Editing a nanobody against a halobacterial GAF and HTH_10 associated protein

The starting design was a 126-residue nanobody whose three binding loops, the CDRs, lay across a helix and neighbouring strands of its target, a GAF and HTH_10 associated domain-containing protein from Halobacteria. No binding was measured for this account, and every structure and outcome in it is a prediction.

Target sequence, possibly a single domain of the protein: MNIATFQLDHEAVGLNQAFGQVPKMRVEAERVAAHSTEWTMPCLWISGTDFTAIDEALSSDPSIETIVEAAEFADEKYYMVKWADAVMEQIARYTNQGGSILSATGTPEGWRLRFRFADRDHFDSFRKALNDQNYSYSLLELTEPDKPRLSVGNLTPRQREALVTAWEHGYYKIPREVSGEEIAAVLGISHQTLSELLRRGTEKLIKSQLVTTE

Starting nanobody: QVQLQESGGGLVQAGGSLRLSCAASGGTISAYTMAWFRQAPGKAREFAAGIRSKTGSTDYEDSVKGRFTISRDNAKNTMYLQMNSLKPEDTAVYYCAASIINILGSFDYLLTSAYWGKGTQVTVSS

Modelled complex:
Amino acid sequence: MNIATFQLDHEAVGLNQAFGQVPKMRVEAERVAAHSTEWTMPCLWISGTDFTAIDEALSSDPSIETIVEAAEFADEKYYMVKWADAVMEQIARYTNQGGSILSATGTPEGWRLRFRFADRDHFDSFRKALNDQNYSYSLLELTEPDKPRLSVGNLTPRQREALVTAWEHGYYKIPREVSGEEIAAVLGISHQTLSELLRRGTEKLIKSQLVTTE
Amino acid sequence: QVQLQESGGGLVQAGGSLRLSCAASGGTISAYTMAWFRQAPGKAREFAAGIRSKTGSTDYEDSVKGRFTISRDNAKNTMYLQMNSLKPEDTAVYYCAASIINILGSFDYLLTSAYWGKGTQVTVSS
């Protein structure tokens, strides 16, 4: 199993014209269930400038067939859009290589896409499909995890277990209801090993939940 | 947000003509699907004419086809409704509606998803 993060130009995904009109715009696609129809009509959370500018940029962008739903919040606006058929055909040429989309974020620099591939052969096929279509891309991250399925934030099973156990026993409460040494004893590990698991797990959660969504 | 102001209503004799205007501010009208709805006394607000944001395609309620013409002037940021051969049953408050949402088929989704003007009265006497 391979987890890969790609940086693609706007032309490879969509909203190229909209980002040209509203360059401060930031777009976060909601995590999509495994069904292909959900990528056809993504739910987008958009921020970075005033909503009238975003509205008009989306409405005039040829990659969007239509906006079917919208709702305004304090700092961001939600849209349900339908991609134009040509855009869907374009995306399908590289996504039909057996990868699953885990996240999609649009920024002024392009699109950051995170994929899960069953094996290296599917990952290589995806890259070949991008090259065959002349899309510029950068590979930002490639991991080959020991586990077939990753938890939130790419946590190892041990990192997840340490974080959940610490939380369940009140380690993160103020005041703490348990010491690190007590958690370590529950897990059958040293206090130093626990400290490393918690620190590494927390770093991964921060990266995945706070940093990479920017 | 886009703000809409209707004008051009008034009293007219049957067979006459009026031109309604919907001036928009705070947004560019070409980005919006826009429509005229009307509300006769004691009746629900009903679609009369609409124009789509991307295609500019127009559609009309059956009773006004051939008599009403919807258009827009992007330079003036204004939508129009030219109403010819007016009948007493055209008497209503006419409302301008605008939305970035564009759902193919009926314009009735605008009743719950559009920005609205305050309306302009059209009265057609016999």

Residues are numbered sequentially along each chain, without an antibody numbering scheme. In CDR1, the binder's A31 and Y32 rested against E56 on the target's helix, while the backbones of binder T28 and A31 hydrogen-bonded to target E56 and S59, respectively. From CDR2, K54 reached the target's backbone at S59, D61 and I64. In CDR3, I100 sat between the helix and the strands, I101 lay along a strand, and N102 made backbone hydrogen bonds with target T66 and I67.

Each design carried one edit to the parent, meaning the best design so far, and was compared with it.

The first edit, I101->V, shortened a CDR3 side chain that lay against the target's V68 and E69. Predicted affinity was essentially unchanged, and the parent stayed. Valine kept both contacts and added target A70, while binder I100 lost touch with target Y79. Isoleucine's extra carbon apparently contributed little.

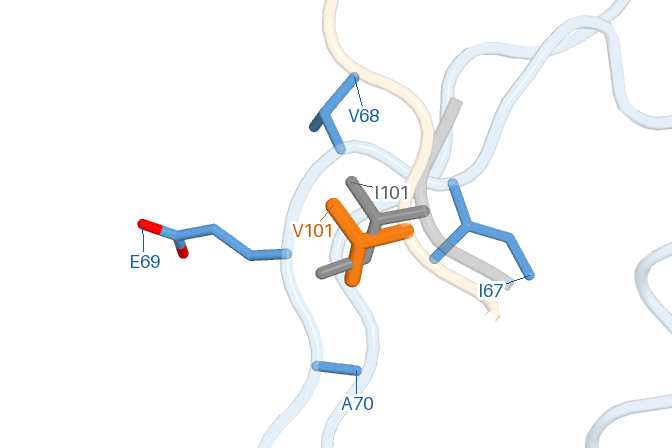
I101->V beside target I67, V68, E69 and A70, with the old side chain in gray, the new one in orange and target residues in blue. Here and below, any dashes link polar atoms that lie close in one sampled model; the text counts only contacts that most of the models share.

Y32->D put a short acid in place of the CDR1 ring that leaned on target E56. This design ranked far worse, and its position on the target became uncertain. Aspartate gave up the ring's broad surface and brought negative charge toward the target's acidic D55 and E56, and either change could have hurt.

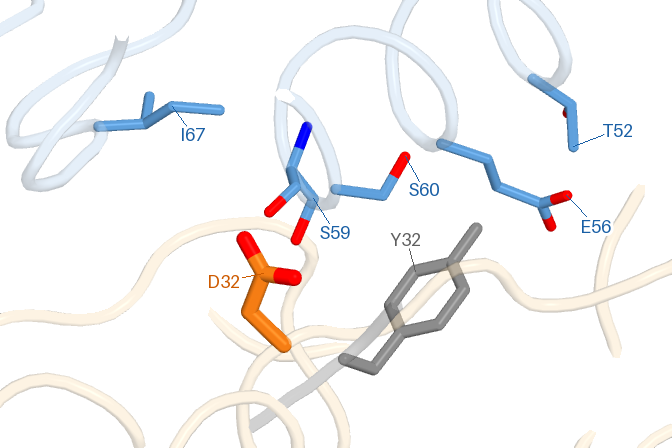
Y32->D, laid onto the parent's pose, with target T52, E56, S59, S60 and I67.

In CDR3, I100->F replaced the isoleucine nestled against target D55, I67 and Y79. Predicted affinity fell sharply, and no reliable binding arrangement emerged. Phenylalanine is also hydrophobic, so the likely problem was shape: a broad, rigid ring may not fit where a compact branched chain did.

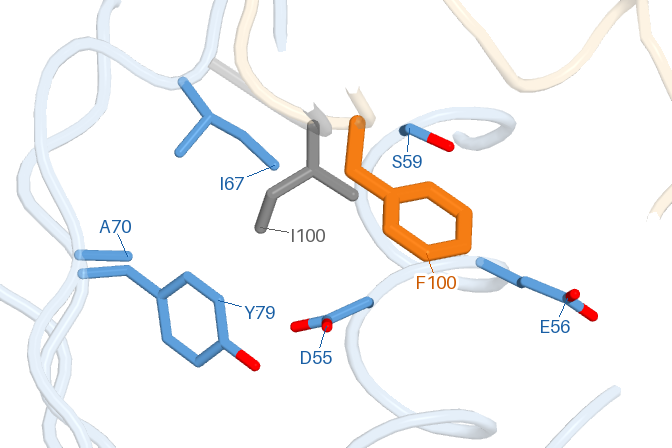
I100->F among target D55, E56, S59, I67, A70 and Y79.

I101->W introduced the largest side chain where isoleucine met target V68 and E69. The nanobody was predicted to bind much more weakly and could not be placed with confidence. Since valine had been tolerated, the indole ring probably needed more room than this stretch of strand offered.

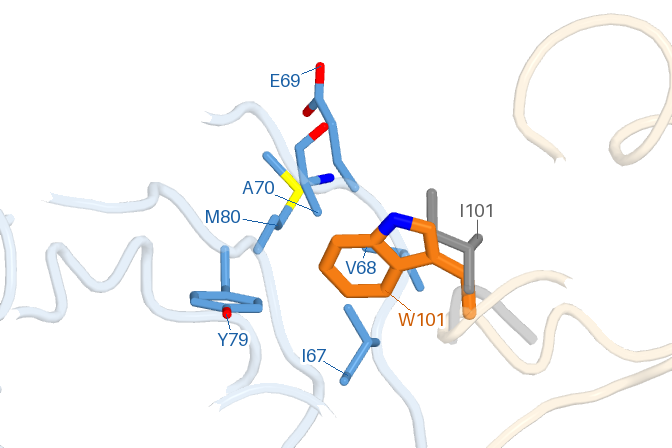
I101->W, overlaid on the parent's pose, with target I67, V68, E69, A70, Y79 and M80.

Y32->W exchanged the tyrosine against target E56 for a larger aromatic residue. The design ranked far below the parent, with no trustworthy model of the complex. Aromatic character alone was evidently not enough, and tyrosine's particular dimensions or its hydroxyl may have mattered.

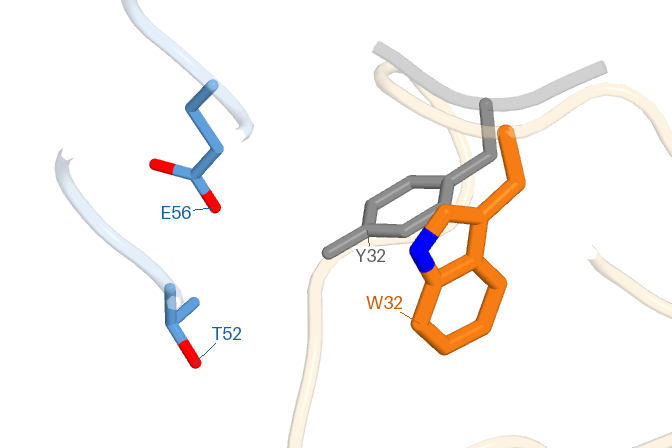
Y32->W near target T52 and E56.

With I100->N, a polar amide of roughly similar size took over from the isoleucine touching target D55, I67 and Y79. Predicted affinity dropped steeply, and the docking was left unresolved. An amide pays a price for leaving water unless it finds hydrogen-bond partners, and the hydrocarbon of target I67 offers none. Together with the phenylalanine result, this suggested a need for both the right shape and a nonpolar surface.

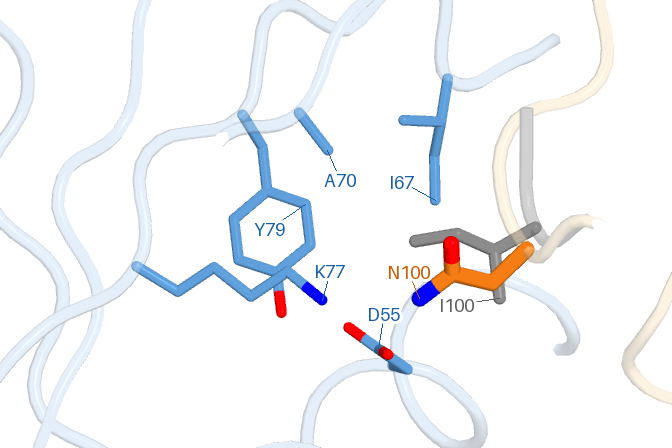
I100->N, placed on the parent's pose, with target D55, I67, A70, K77 and Y79.

S53->K lengthened a CDR2 residue that only grazed target S59, and gave it a positive charge. It ranked much worse, and the model settled on no dependable placement. A lysine can look attractive against an acidic target, but this one may have crowded the interface or disturbed the loop carrying the binder's K54. A residue with little direct contact is not necessarily free to change.

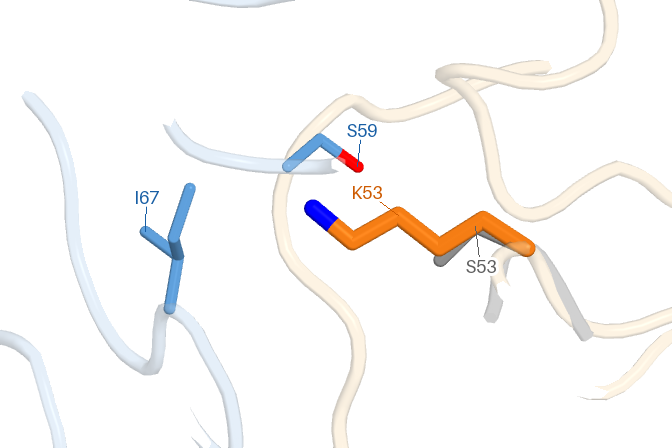
S53->K, laid onto the parent's pose, with target S59 and I67.

G27->F added a ring to CDR1, where glycine lay just within reach of target T52 and E56. The design ranked about level with the parent and was not kept. Phenylalanine itself only brushed target E56. Elsewhere, binder Y32 moved from target E56 to pack and hydrogen-bond with D55, binder Y115 gained a hydrogen bond to target E72, and binder I100 lost target Y79. There seemed to be room for a large side chain, though the rearrangement brought no net benefit.

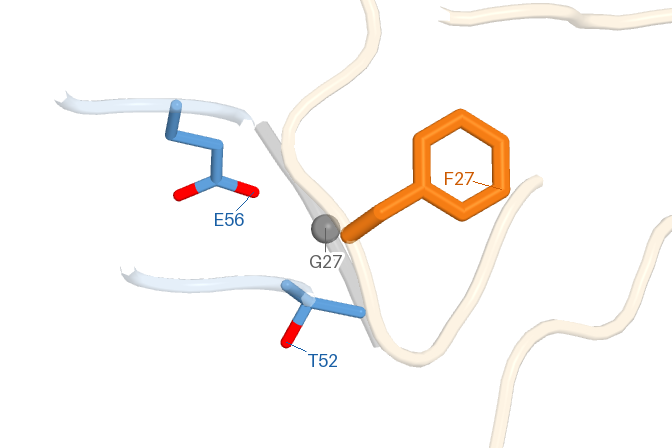
G27->F beside target T52 and E56.

G27->D placed an acid at the same spot on the fringe of target T52 and E56. Predicted binding was far weaker, and the geometry of the complex was uncertain. Repulsion from target E56 was one possibility, and an effect of the short polar side chain on the shape of CDR1 was another.

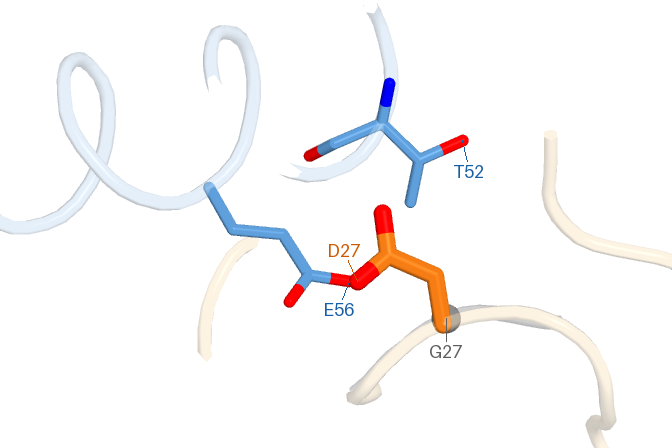
G27->D, overlaid on the parent's pose, with target T52 and E56.

G27->N gave that glycine, with its faint contact to target T52 and E56, the neutral counterpart of aspartate. This too ranked far worse and yielded no convincing complex. Charge alone therefore could not account for both results. The position seemed to disfavor short polar side chains, perhaps through their effect on the loop.

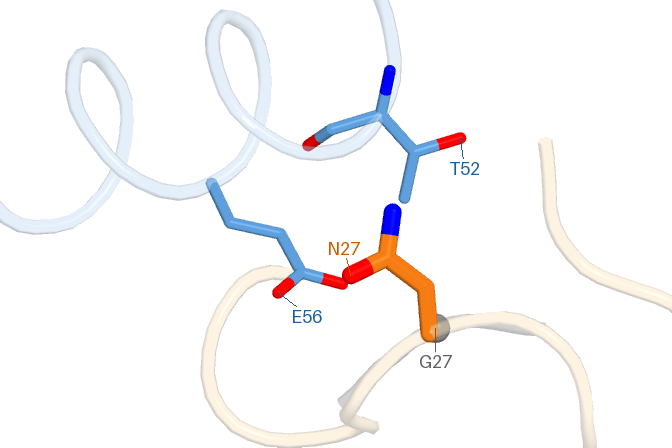
G27->N, placed on the parent's pose, with target T52 and E56.

I100->E introduced a charge into the CDR3 contact with target D55, I67 and Y79. The design was predicted to bind far more weakly, and where it sat could not be established. Glutamate would have removed nonpolar packing, as asparagine presumably did, while also putting a carboxylate near target D55.

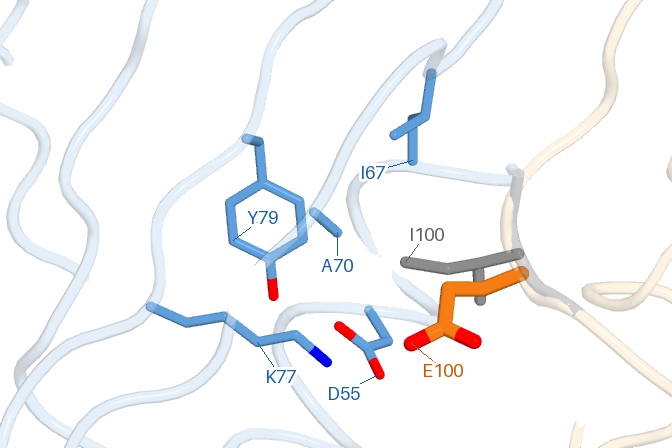
I100->E, laid onto the parent's pose, with target D55, I67, A70, K77 and Y79.

A31->E enlarged the CDR1 alanine that pressed on target E56 and hydrogen-bonded through its backbone to target S59. Predicted affinity fell a long way, with no dependable structure to inspect. When a backbone approaches a helix this closely there may be little space for a long side chain, and an acidic one would also have faced the charge of target E56.

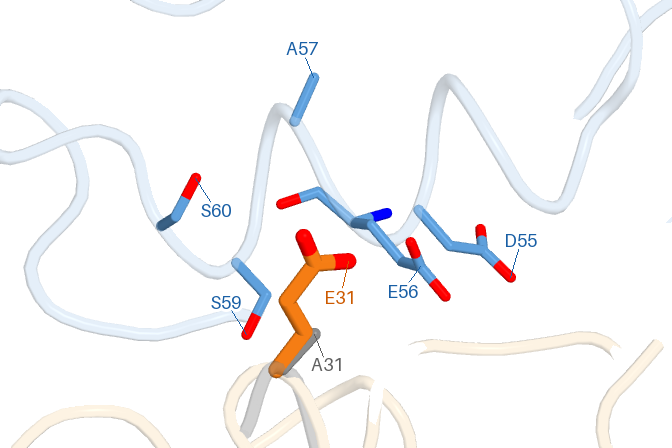
A31->E, overlaid on the parent's pose, with target D55, E56, A57, S59 and S60.

I103->T made a CDR3 residue smaller and more polar, at a point where isoleucine had only skimmed target V68. Predicted affinity rose, and this design became the parent. Threonine packed against both T66 and V68 of the target. Next door, binder N102 traded its backbone hydrogen bond to target T66 for a side-chain bond to the backbone of target I67. Binder Y115 gained a hydrogen bond to target E72, while binder Y32 and I100 lost their packing on target E56 and Y79, respectively. The smaller branched residue probably let CDR3 settle more closely along the strand.

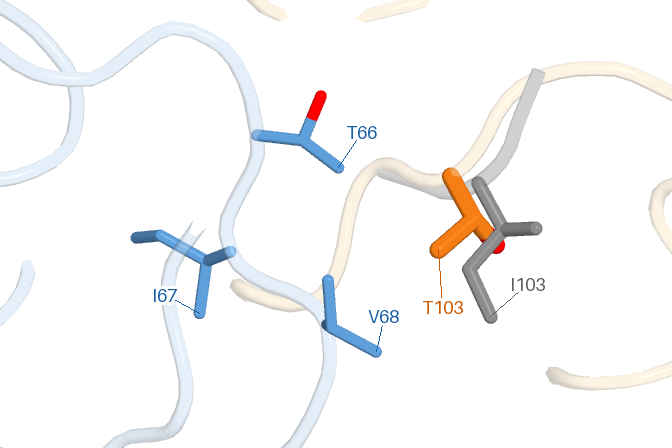
I103->T against target T66, I67 and V68.

On this threonine-bearing parent, I101->V was tried again, with the isoleucine now touching target V68, E69 and A70. The ranking hardly moved, so isoleucine stayed. Valine preserved all three contacts, binder Y32 packed and hydrogen-bonded with target D55, and binder Y115 packed on target E72. The added contacts did not translate into a better prediction, and the two branched residues again seemed interchangeable.

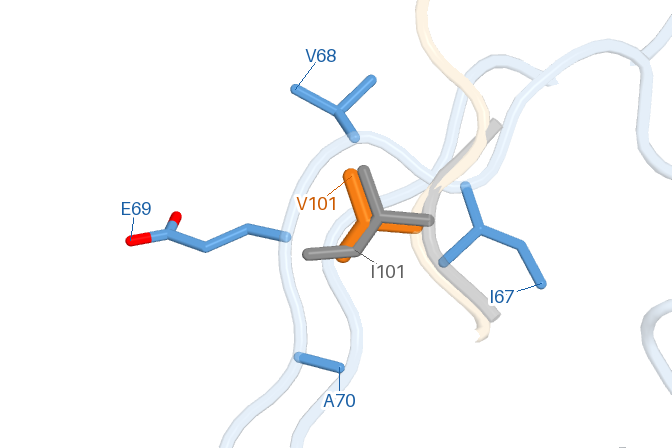
I101->V in the threonine-bearing parent, with target I67, V68, E69 and A70.

I101->L moved the branch point of the side chain resting on target V68, E69 and A70. The design was predicted to bind about as tightly as the parent, which was retained. Leucine touched target I67, V68 and E69 instead. Binder Y32 packed and hydrogen-bonded with target E56, binder N102 bonded to the backbone of target E65, and binder Y115 lost its bond to target E72. This position appeared to accept any of these modest aliphatic shapes.

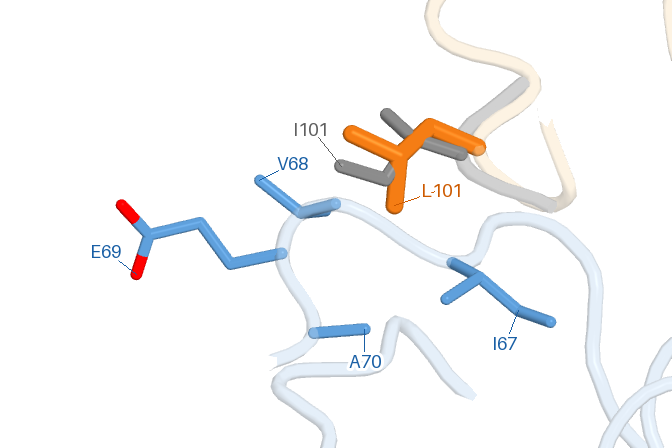
I101->L with target I67, V68, E69 and A70.

N102->S shortened the CDR3 asparagine that packed on target T66 and held the backbone of target I67 through both its own backbone and its side chain. The design ranked worse and was set aside. Serine kept the backbone pairing and made a backbone hydrogen bond to target T66, but lost the packing and the side-chain bond. Binder T103 also lost target V68, and binder Y115 its bond to target E72. New contacts from binder Y32 to target E56 and binder K54 to target S59 did not compensate. Asparagine's longer reach likely helped fasten the loop to the strand.

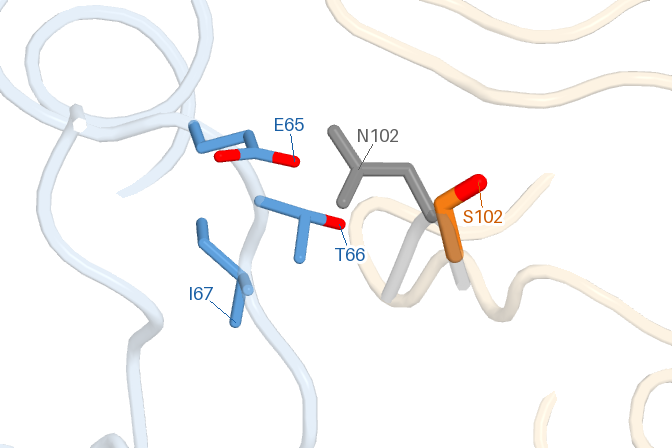
N102->S beside target E65, T66 and I67.

G27->L put an aliphatic side chain on the CDR1 glycine at the margin of target T52 and E56. The design was predicted to bind more tightly and became the parent, carrying I103->T with it. Leucine made only glancing contact with target T52, while binder Y32 gained packing and a hydrogen bond with target D55. Those tyrosine contacts had appeared before without benefit, so they do not explain the gain by themselves. Leucine may have steadied CDR1 in a useful shape.

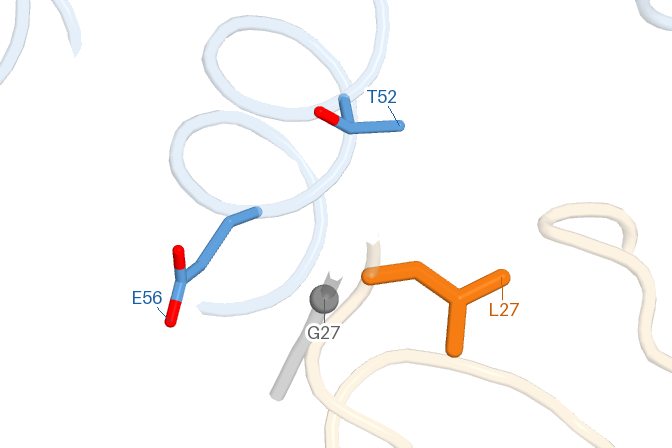
G27->L near target T52 and E56.

Y32->H substituted a smaller ring for the tyrosine that now packed on and hydrogen-bonded to target D55. Predicted affinity fell markedly, and tyrosine was retained. Histidine still packed on target D55 but made no hydrogen bond to it. Tyrosine's length and hydroxyl probably suited this acidic surface, consistent with the aspartate and tryptophan results, although the bond was unlikely to be the whole story because earlier parents had lacked it.

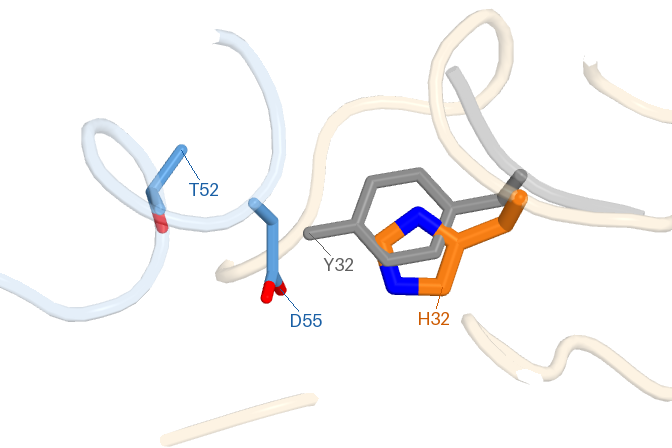
Y32->H with target T52 and D55.

The best design overall combined I103->T and G27->L. It ranked far better than the starting nanobody, and its interface was predicted with confidence.

Best sequence: QVQLQESGGGLVQAGGSLRLSCAASGLTISAYTMAWFRQAPGKAREFAAGIRSKTGSTDYEDSVKGRFTISRDNAKNTMYLQMNSLKPEDTAVYYCAASIINTLGSFDYLLTSAYWGKGTQVTVSS

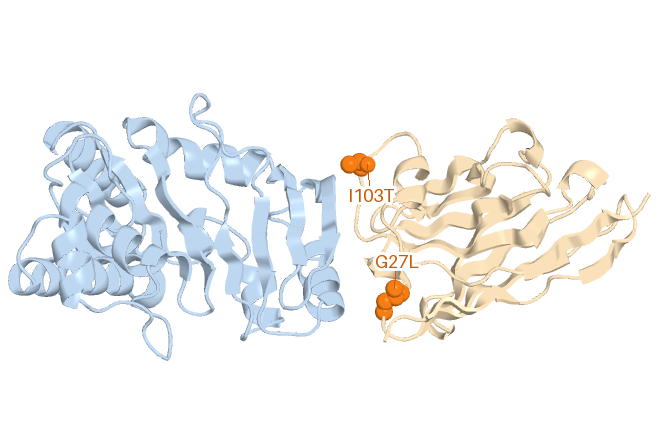
The whole final complex, with the target in pale blue, the binder in pale orange and the side chains that differ from the start as orange spheres.

Along the target's strands, the predictions favor a close-fitting CDR3. Binder position 100 preferred isoleucine against target D55 and I67, and position 101 accepted isoleucine, valine or leucine over target V68 and E69. Asparagine at binder 102 supplied both backbone and side-chain hydrogen bonds to target I67, and threonine at 103 fitted against target T66 and V68. Binder Y115 added contact with target E72, though it was never edited.

On the acidic helix, the predictions favor alanine at binder 31 against target E56 and tyrosine at 32 against target D55, with leucine at 27 at the edge of the interface. In the best design, the backbones of binder G26 and A31 bonded to target T52 and S59, respectively, binder T28 packed on target E56, and binder K54 held target S59. The predictions argue against acids at binder 27, 31, 32 and 100, asparagine at 27 or 100, phenylalanine at 100, tryptophan at 32 or 101, histidine at 32, lysine at 53 and serine at 102.